# Fitting a helical minibinder to RdmC

A phenylalanine on a helix of the aclacinomycin methylesterase RdmC lies where two helices of a 67-residue minibinder meet the enzyme. Around it, leucines, methionines and alanines form a largely nonpolar site with a few acidic residues.

The target, RdmC from Bacillales: MSEQILKINKVDICTESFGNRKDPAVLLIMGAMSSLDWWDDDFCLRLADSGRFVIRYDHRDLGRSVSYEPGTSNYTITDMADDAAGVLDAYSIERASIVGMSLGGLIGQILALRYPERVTTLTLIASSVFGTVMEKLPPMDQSILDHHAKSASMDWSNREAVIAFLADGWKTLAGSKPYEQERMYKLAKREADRAKQLPSRFNHALLAGGDEYFDRMGEISVPVLIIHGTEDPALPYEHGLALAKAIPHAELVTLDGSGHEIHSEDWDEIIDSIIKLTSR

The starting binder: SERVRKIIKILKELLEKLKGNKDSEAQYKVLKAALKLLENNGGNSVSVFFFFFFFSFLFPLFKSKKK

Predicted complex (target, then binder):
Amino acid sequence: MSEQILKINKVDICTESFGNRKDPAVLLIMGAMSSLDWWDDDFCLRLADSGRFVIRYDHRDLGRSVSYEPGTSNYTITDMADDAAGVLDAYSIERASIVGMSLGGLIGQILALRYPERVTTLTLIASSVFGTVMEKLPPMDQSILDHHAKSASMDWSNREAVIAFLADGWKTLAGSKPYEQERMYKLAKREADRAKQLPSRFNHALLAGGDEYFDRMGEISVPVLIIHGTEDPALPYEHGLALAKAIPHAELVTLDGSGHEIHSEDWDEIIDSIIKLTSR
Amino acid sequence: SERVRKIIKILKELLEKLKGNKDSEAQYKVLKAALKLLENNGGNSVSVFFFFFFFSFLFPLFKSKKK
Repeated sequence: MSEQILKINKVDICTESFGNRKDPAVLLIMGAMSSLDWWDDDFCLRLADSGRFVIRYDHRDLGRSVSYEPGTSNYTITDMADDAAGVLDAYSIERASIVGMSLGGLIGQILALRYPERVTTLTLIASSVFGTVMEKLPPMDQSILDHHAKSASMDWSNREAVIAFLADGWKTLAGSKPYEQERMYKLAKREADRAKQLPSRFNHALLAGGDEYFDRMGEISVPVLIIHGTEDPALPYEHGLALAKAIPHAELVTLDGSGHEIHSEDWDEIIDSIIKLTSR
Repeated sequence: SERVRKIIKILKELLEKLKGNKDSEAQYKVLKAALKLLENNGGNSVSVFFFFFFFSFLFPLFKSKKK
């Protein structure tokens, strides 16, 4: 299916779906500052070919969704959870399996508490606990910080520089598995070309709210799958362990050598684990 | 709290370094808005949580020299 721009919570949200509308639904929620392009087409197609109706979407300030001027956004993480529920509404889907990466996993945790009747299962990839314990967990690696420093002097009108910056950002997030340069540059090019206003992505740093769900992850009752790389430099592996502790009924899948990424070598294990969880 | 006051001080110093720089205008605007949010909320734990989670994606000066 092609991209659709849908009115969700009074704003434009760009969505795209794969597979058969009659199959069990899986909603893919990406991390901060990352458009739907980073759910690779082939990953989505393989998941759809496994008998799932797969939906990915652009968060506010990303891709073809609503874009606000940098520094002017006022939406909360709870609004982003409502956006996810609104995507399900727009597709006439009562319940779905939720797969969230990084920030998308935090949104998924809120969604499972706020709308437990809309969630069949929850998969958390390279994410953390929406709670006070996060302050005690290992912080992001310095190399990621050094990369983002380059954005402060980057000419955002220079397309080739922007594409390189986006792709190189993902390189700083890699573990020891081979960096997939050609694939990542292709995705970075699509992200740069689709974006209404690429610098608006920085508005994700203004996210707040969700207070009512903070430190409540033990109340999540649906089946939970936690997937985390051992070499994640953004949210070190201890964040996955903390999730498993906060949600004792969760299954933990460890991706040896993987970073803060959905590397193609991991697709078989990730997809098989999601299918196993969602077949219960 | 002392942690939030320290963050506010770092943000103010960072904003002075970025002021007037056309190449970092988007980051400046976002960080300025983040400072106002932290000051207005009295530094509640949720606002601090998101700032720490996302600040590293915006600008490395917060992490390079802890005070």

That phenylalanine, the target's F202, touched Q27 and V30 in the binder's second helix and L58 in its third. In each round, a script made replacements in the best design so far. Every structure and every verdict on binding here was computed, and none was measured. Residues belong to the binder unless marked as the target's.

## Round 1: N21Y+A26L+F49S

Loop residue N21 grazed the target's A152, A26 touched its P70, and F49, in the third helix, lay against its L106, F130, M134 and F214. The replacements were predicted to impair binding severely. No reliable pose emerged, but putting a small, polar serine against that greasy patch was a plausible cause.

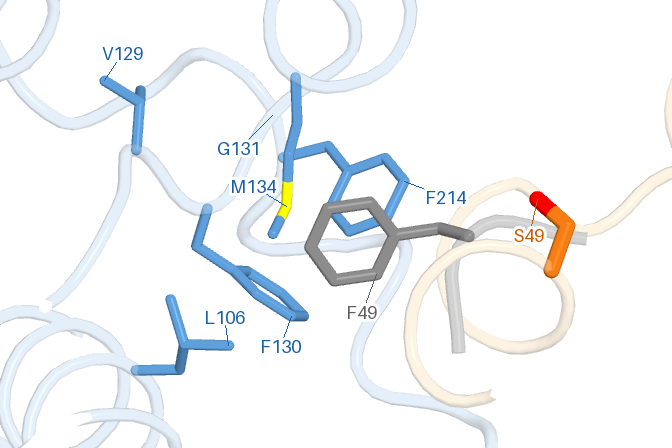
F49S near target L106, F130, M134 and F214, with the old side chain gray, the new one orange and the target's residues blue. In every panel, a dashed line is a polar contact in that particular model; the description keeps to bonds found in a majority of the models.

## Round 2: A26F+L37F+F49Y

A26 and F49 were changed again, along with second-helix L37, which brushed the target's L206 and A208. This variant was expected to be a weaker binder. Its placement was too uncertain to show whether the added bulk or the tyrosine hydroxyl mattered.

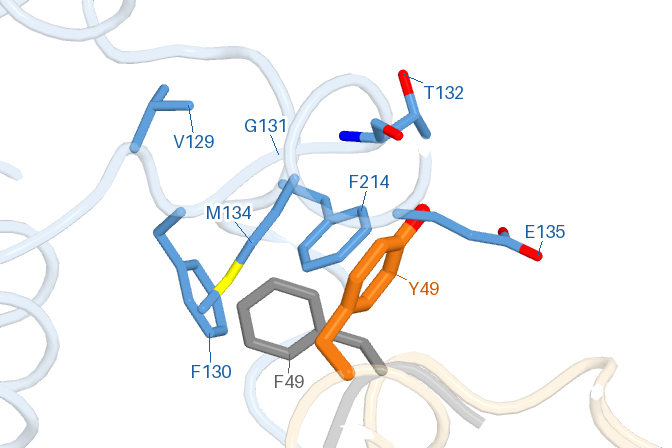
F49Y near target F130, M134, E135 and F214.

## Round 3: S24A+A26P+Q27I

Early in the second helix, S24 touched the target's A152 and A26 its P70, while Q27 hydrogen-bonded to its S151 and leaned on its F202. The trio was predicted to improve binding and was kept.

A24 retained its contact, P26 also reached the target's P199, and I27 stayed on target F202 without the hydrogen bonds. F57 lost its backbone bond to target H148 too. Better nonpolar packing may have outweighed these losses.

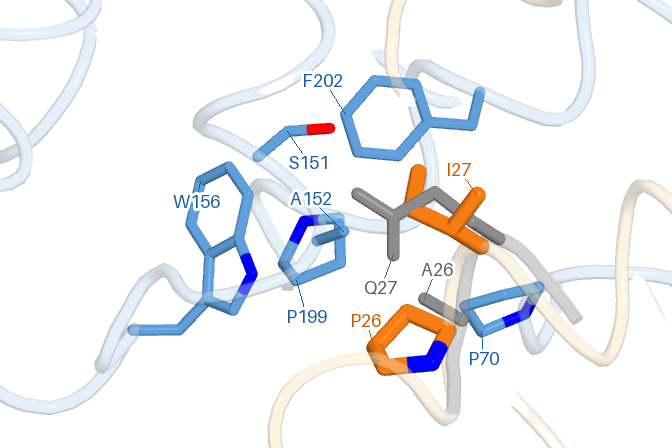
Q27I and A26P beside target P70, S151, P199 and F202.

## Round 4: P26F+I27S+F52H

P26 lay against the target's P70 and P199, I27 against its F202, and third-helix F52 against its E135. The result was predicted to bind worse than the best design so far. F26 added the target's W156, but S27 and H52 made no lasting contact, and D23 and A24 lost theirs. Serine was probably too small to cover target F202.

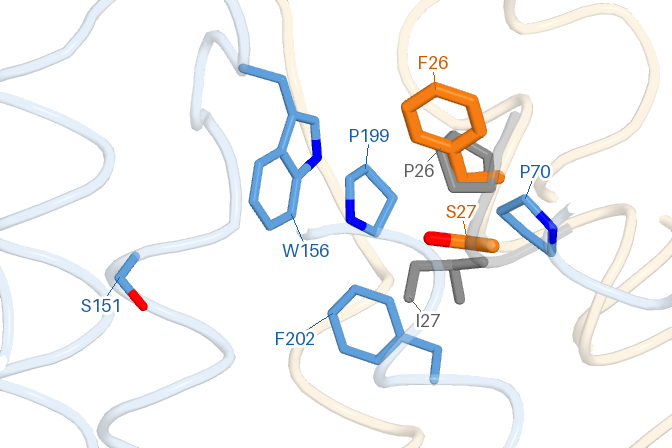
P26F and I27S beside target P70, W156, P199 and F202.

## Round 5: N21W+N44D+K63E

Loop residues N21 and N44 and third-helix K63 only skimmed the target's A152, D211 and Q142, respectively. Replacing them was predicted to weaken binding. W21 and D44 found no stable partner, E63 grazed target L145, and D23 left target S153. The contacts explain little, though the new acids might have been repelled by the target's D211 and D146.

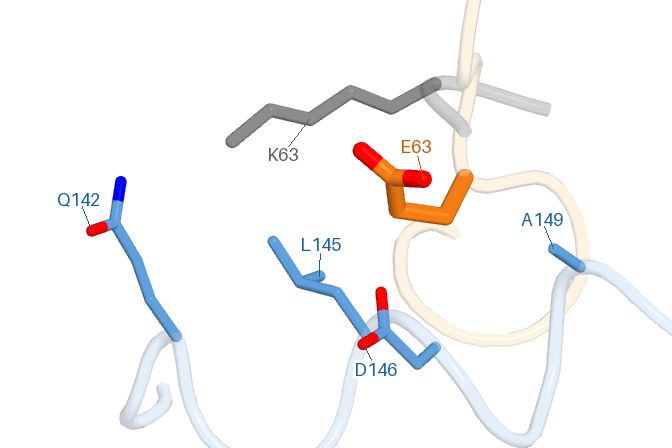
K63E near target Q142, L145 and D146.

## Round 6: V30T+F53Y+F57A

V30 sat among the target's P70, F202 and L206. In the third helix, F53 met the target's L103, M134 and L235, and F57 brushed its H148. Predicted binding worsened, and no dependable pose was found. Two added hydroxyls and a lost ring could each have disturbed nonpolar packing.

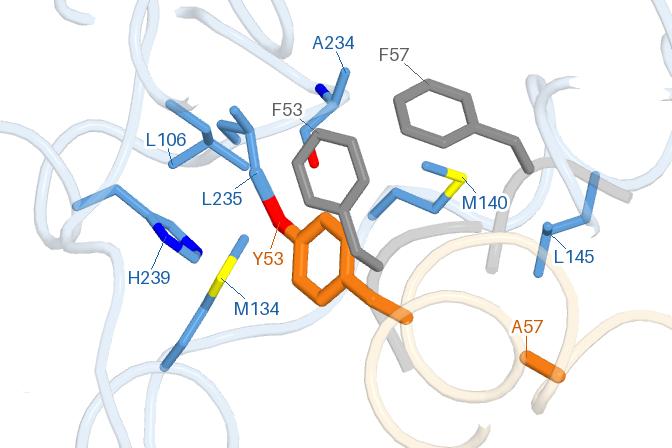
F53Y and F57A near target M134, M140, L145 and L235.

## Round 7: A34E+F49Y+L58I

Second-helix A34 grazed the target's L206, F49 occupied its nonpolar patch, and L58 had no consistent partner. This design was expected to be a weaker binder.

Y49 hydrogen-bonded to the target's E135 and T132 backbone but left its L106 and F130. E34 and I58 made only light contact, and F54 lost target H204. With both tyrosine variants faring worse, position 49 seemed to prefer a purely nonpolar side chain.

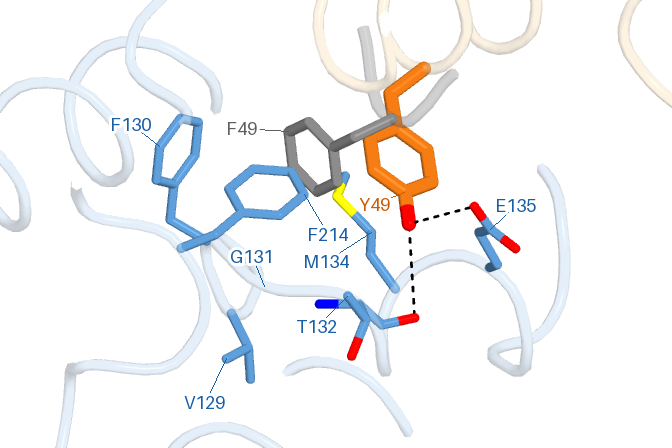
F49Y beside target F130, T132, M134 and E135.

## Round 8: A33G+F57V+L61S

Second-helix A33 rested on the target's G71 and L206, F57 skimmed its H148, and third-helix L61 touched its A149. Shrinking all three was predicted to impair binding. V57 reached target L145, but G33 kept only faint contact and S61 nothing steady. Lost nonpolar surface was a likely cost, and glycine also tends to destabilize helices.

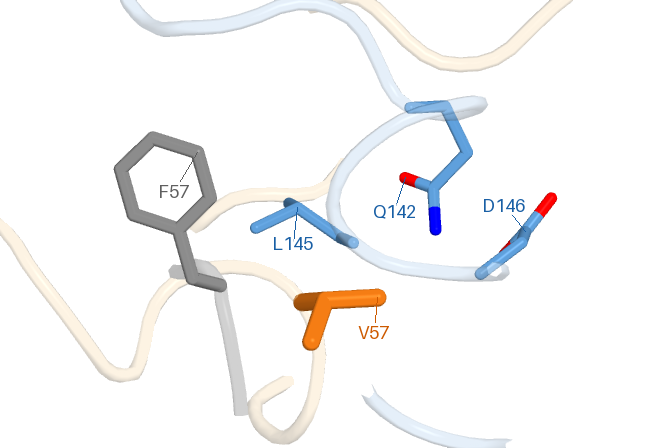
F57V near target Q142, L145 and D146, with the old binder laid onto the new pose.

## Round 9: D23L+L58F

D23, early in the second helix, touched the target's S153, while L58 still lacked a regular partner. The pair was predicted to strengthen binding and was carried forward.

L23 spanned the target's S153 and D155, and F58 lightly met its H148, S151 and F202. Nearby, I27, F53 and F57 gained target S151, M140 and M33, respectively. Removing an acid beside target D155 may have helped, as may the snugger packing.

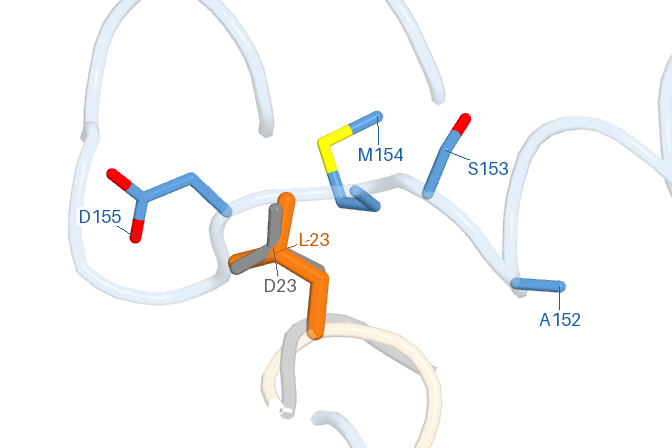
D23L beside target S153, M154 and D155.

## Round 10: K29V+F57L

Second-helix K29 brushed the target's P70 and G71, and F57 now nestled among its M33, M140, L145 and H148. The variant was predicted to bind far worse. V29 settled against target P70, but L57 lost target M33 and L145, suggesting that leucine could not fill the ring's space.

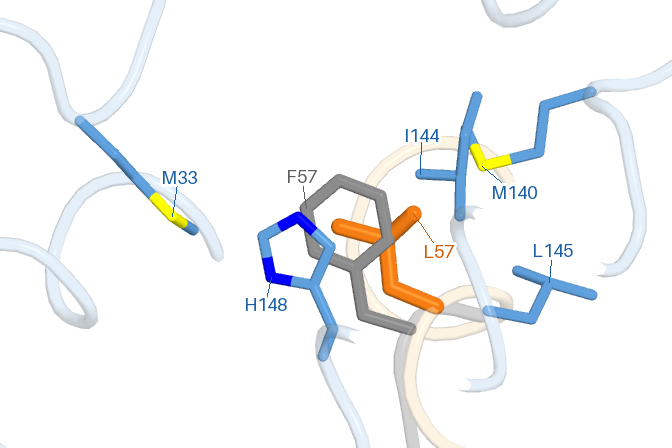
F57L among target M33, M140, L145 and H148.

## Round 11: I27Y+V30I

I27 touched the target's S151 and F202, and V30 its P70, F202 and L206. Enlarging both was predicted to weaken binding greatly. I30 added target N203, but Y27 left target F202 for A152, and L23, A24 and F49 shed contacts. There was perhaps little spare room around the target's phenylalanine.

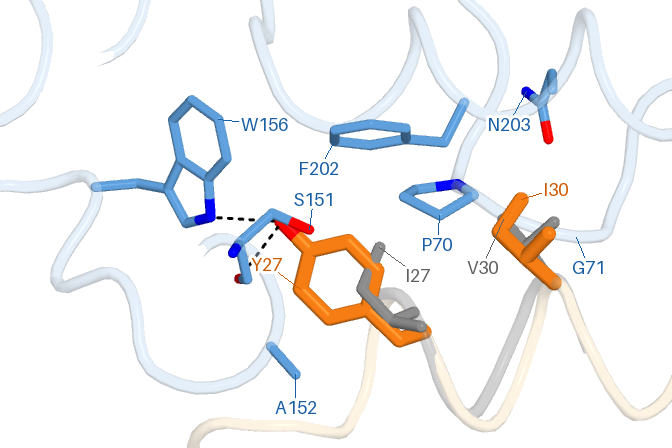
V30I and I27Y near target P70, A152, F202 and N203.

## Round 12: V48K+F49I+F55D

In the third helix, V48 and F55 had no stable contacts, while F49 lay on the target's F130, M134 and F214. This combination was expected to be a much stronger binder and became the best design so far.

The pose shifted. K48 lay along the target's F214 and formed a backbone hydrogen bond with its D211. I49 and S47 met target A208, F52 reached target L235, and F50 left target I77 and F130. The gain may reflect this reseating as a whole, so no single replacement can take the credit.

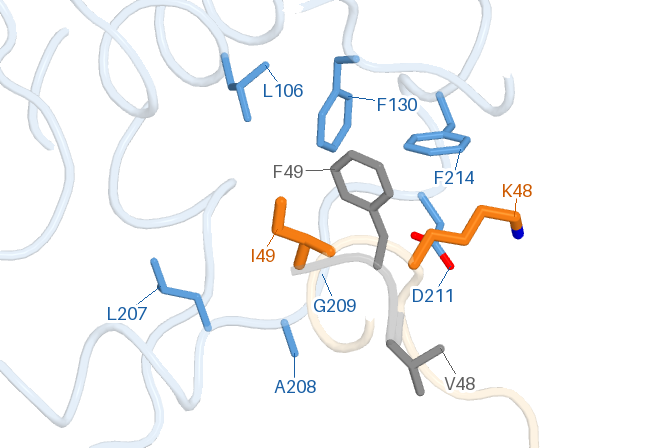
F49I and V48K near target F130, A208, D211 and F214.

## Round 13: L23R+K29Y

L23 lay along the target's S153, M154 and D155, and K29 against its P70. Predicted binding was essentially unchanged, and neither replacement was kept. R23 held the same neighbors and hydrogen-bonded to the target's S153 backbone, while Y29 only grazed its P70 and G71. A small gain and a small loss may have cancelled.

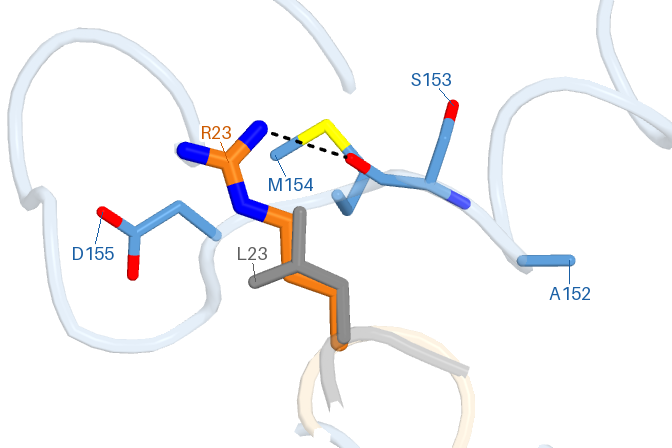
L23R beside target S153, M154 and D155.

## Round 14: S56T+L61I+K65F

Along the third helix, S56 touched the target's M140 and made a backbone hydrogen bond with its H148, L61 met its A149, and K65 had no steady partner. The replacements were predicted to improve binding, and all were retained.

T56 kept its contacts and added target L145, I61 added target A152, and F57 gained target S151. F65 stayed unengaged, so the likelier explanation was a closer fit by the two branched side chains.

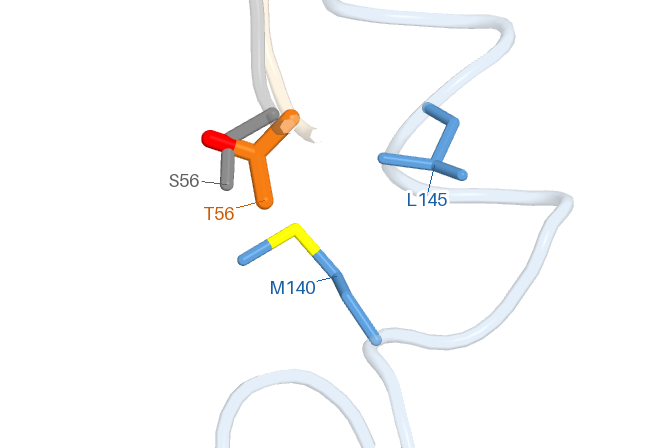
S56T beside target M140 and L145.

## Round 15: L18A+F50L+F53E

First-helix L18 brushed the target's A152, and F50 its A205 and L207. F53 now sat among target A32, H204, A205 and L207, where F54 had begun. The design was predicted to bind much worse.

E53 kept only target A205, L50 remained peripheral and A18 lost touch. K48 gave up its hydrogen bond, and F57 lost target H148 and S151. Placing a charge in a mostly nonpolar pocket was probably the main cost.

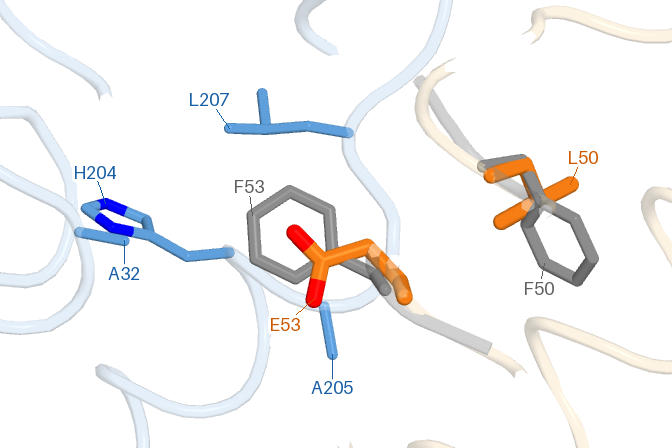
F53E and F50L near target A32, H204, A205 and L207.

## Round 16: V30S+A33L+F58H

V30 touched the target's P70, F202 and L206, A33 its G71 and L206, and F58 its A205. A far weaker binder was predicted. L33 added target T72 and H58 hydrogen-bonded to the target's A205 backbone, but S30 made only glancing contacts and F53 lost target A32 and H204. Serine may have left a gap, or leucine may have wedged the helix outward.

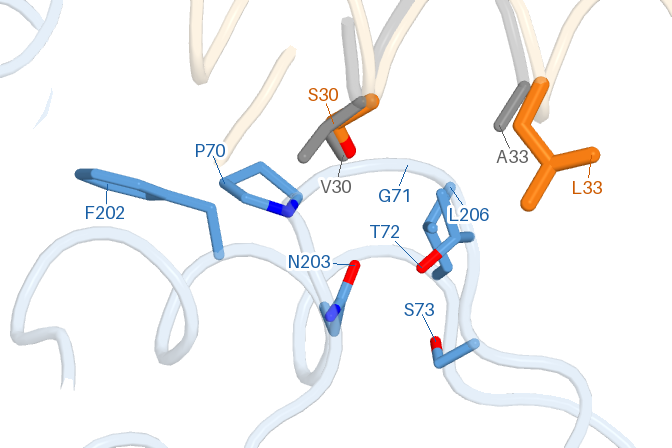
V30S and A33L near target P70, G71, T72, F202 and L206.

## The final design

The best design overall came from round 14 and combined the replacements of rounds 3, 9, 12 and 14. It was predicted to bind far better than the start, with a confidently modelled interface.

Its sequence: SERVRKIIKILKELLEKLKGNKLAEPIYKVLKAALKLLENNGGNSVSKIFFFFFDTFFFPIFKSFKK

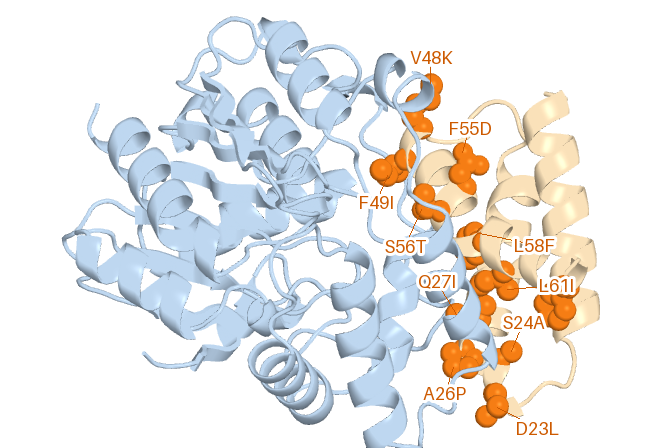
The final complex, with the target pale blue, the binder pale orange and side chains that differ from the start as orange spheres.

## What RdmC wants from a binder

Replacements always came in groups, so the preferences of single positions are inferences. On the second helix, the predictions favor compact nonpolar residues: proline at 26 against the target's P70 and P199, isoleucine at 27 and valine at 30 around its F202, and alanine at 33 against its G71 and L206. Beside target D155, position 23 appears to suit leucine or arginine better than an acid.

On the third helix, they favor phenylalanine at 53, against the target's A32, H204 and L207, and at 57, against its M33, H148 and F202. Support comes from F52, F58, lysine at 48 along target F214, and branched residues at 49, 56 and 61. Position 49 seems to want a nonpolar side chain, though it need not be aromatic. Near the chain ends, R3 and K67 form modelled salt bridges with the target's E135 and D146.

The predictions argue against shrinking F57, making 30 or 53 more polar, and putting large rings at 26 or 27. They also discourage trading nonpolar packing for new hydrogen bonds.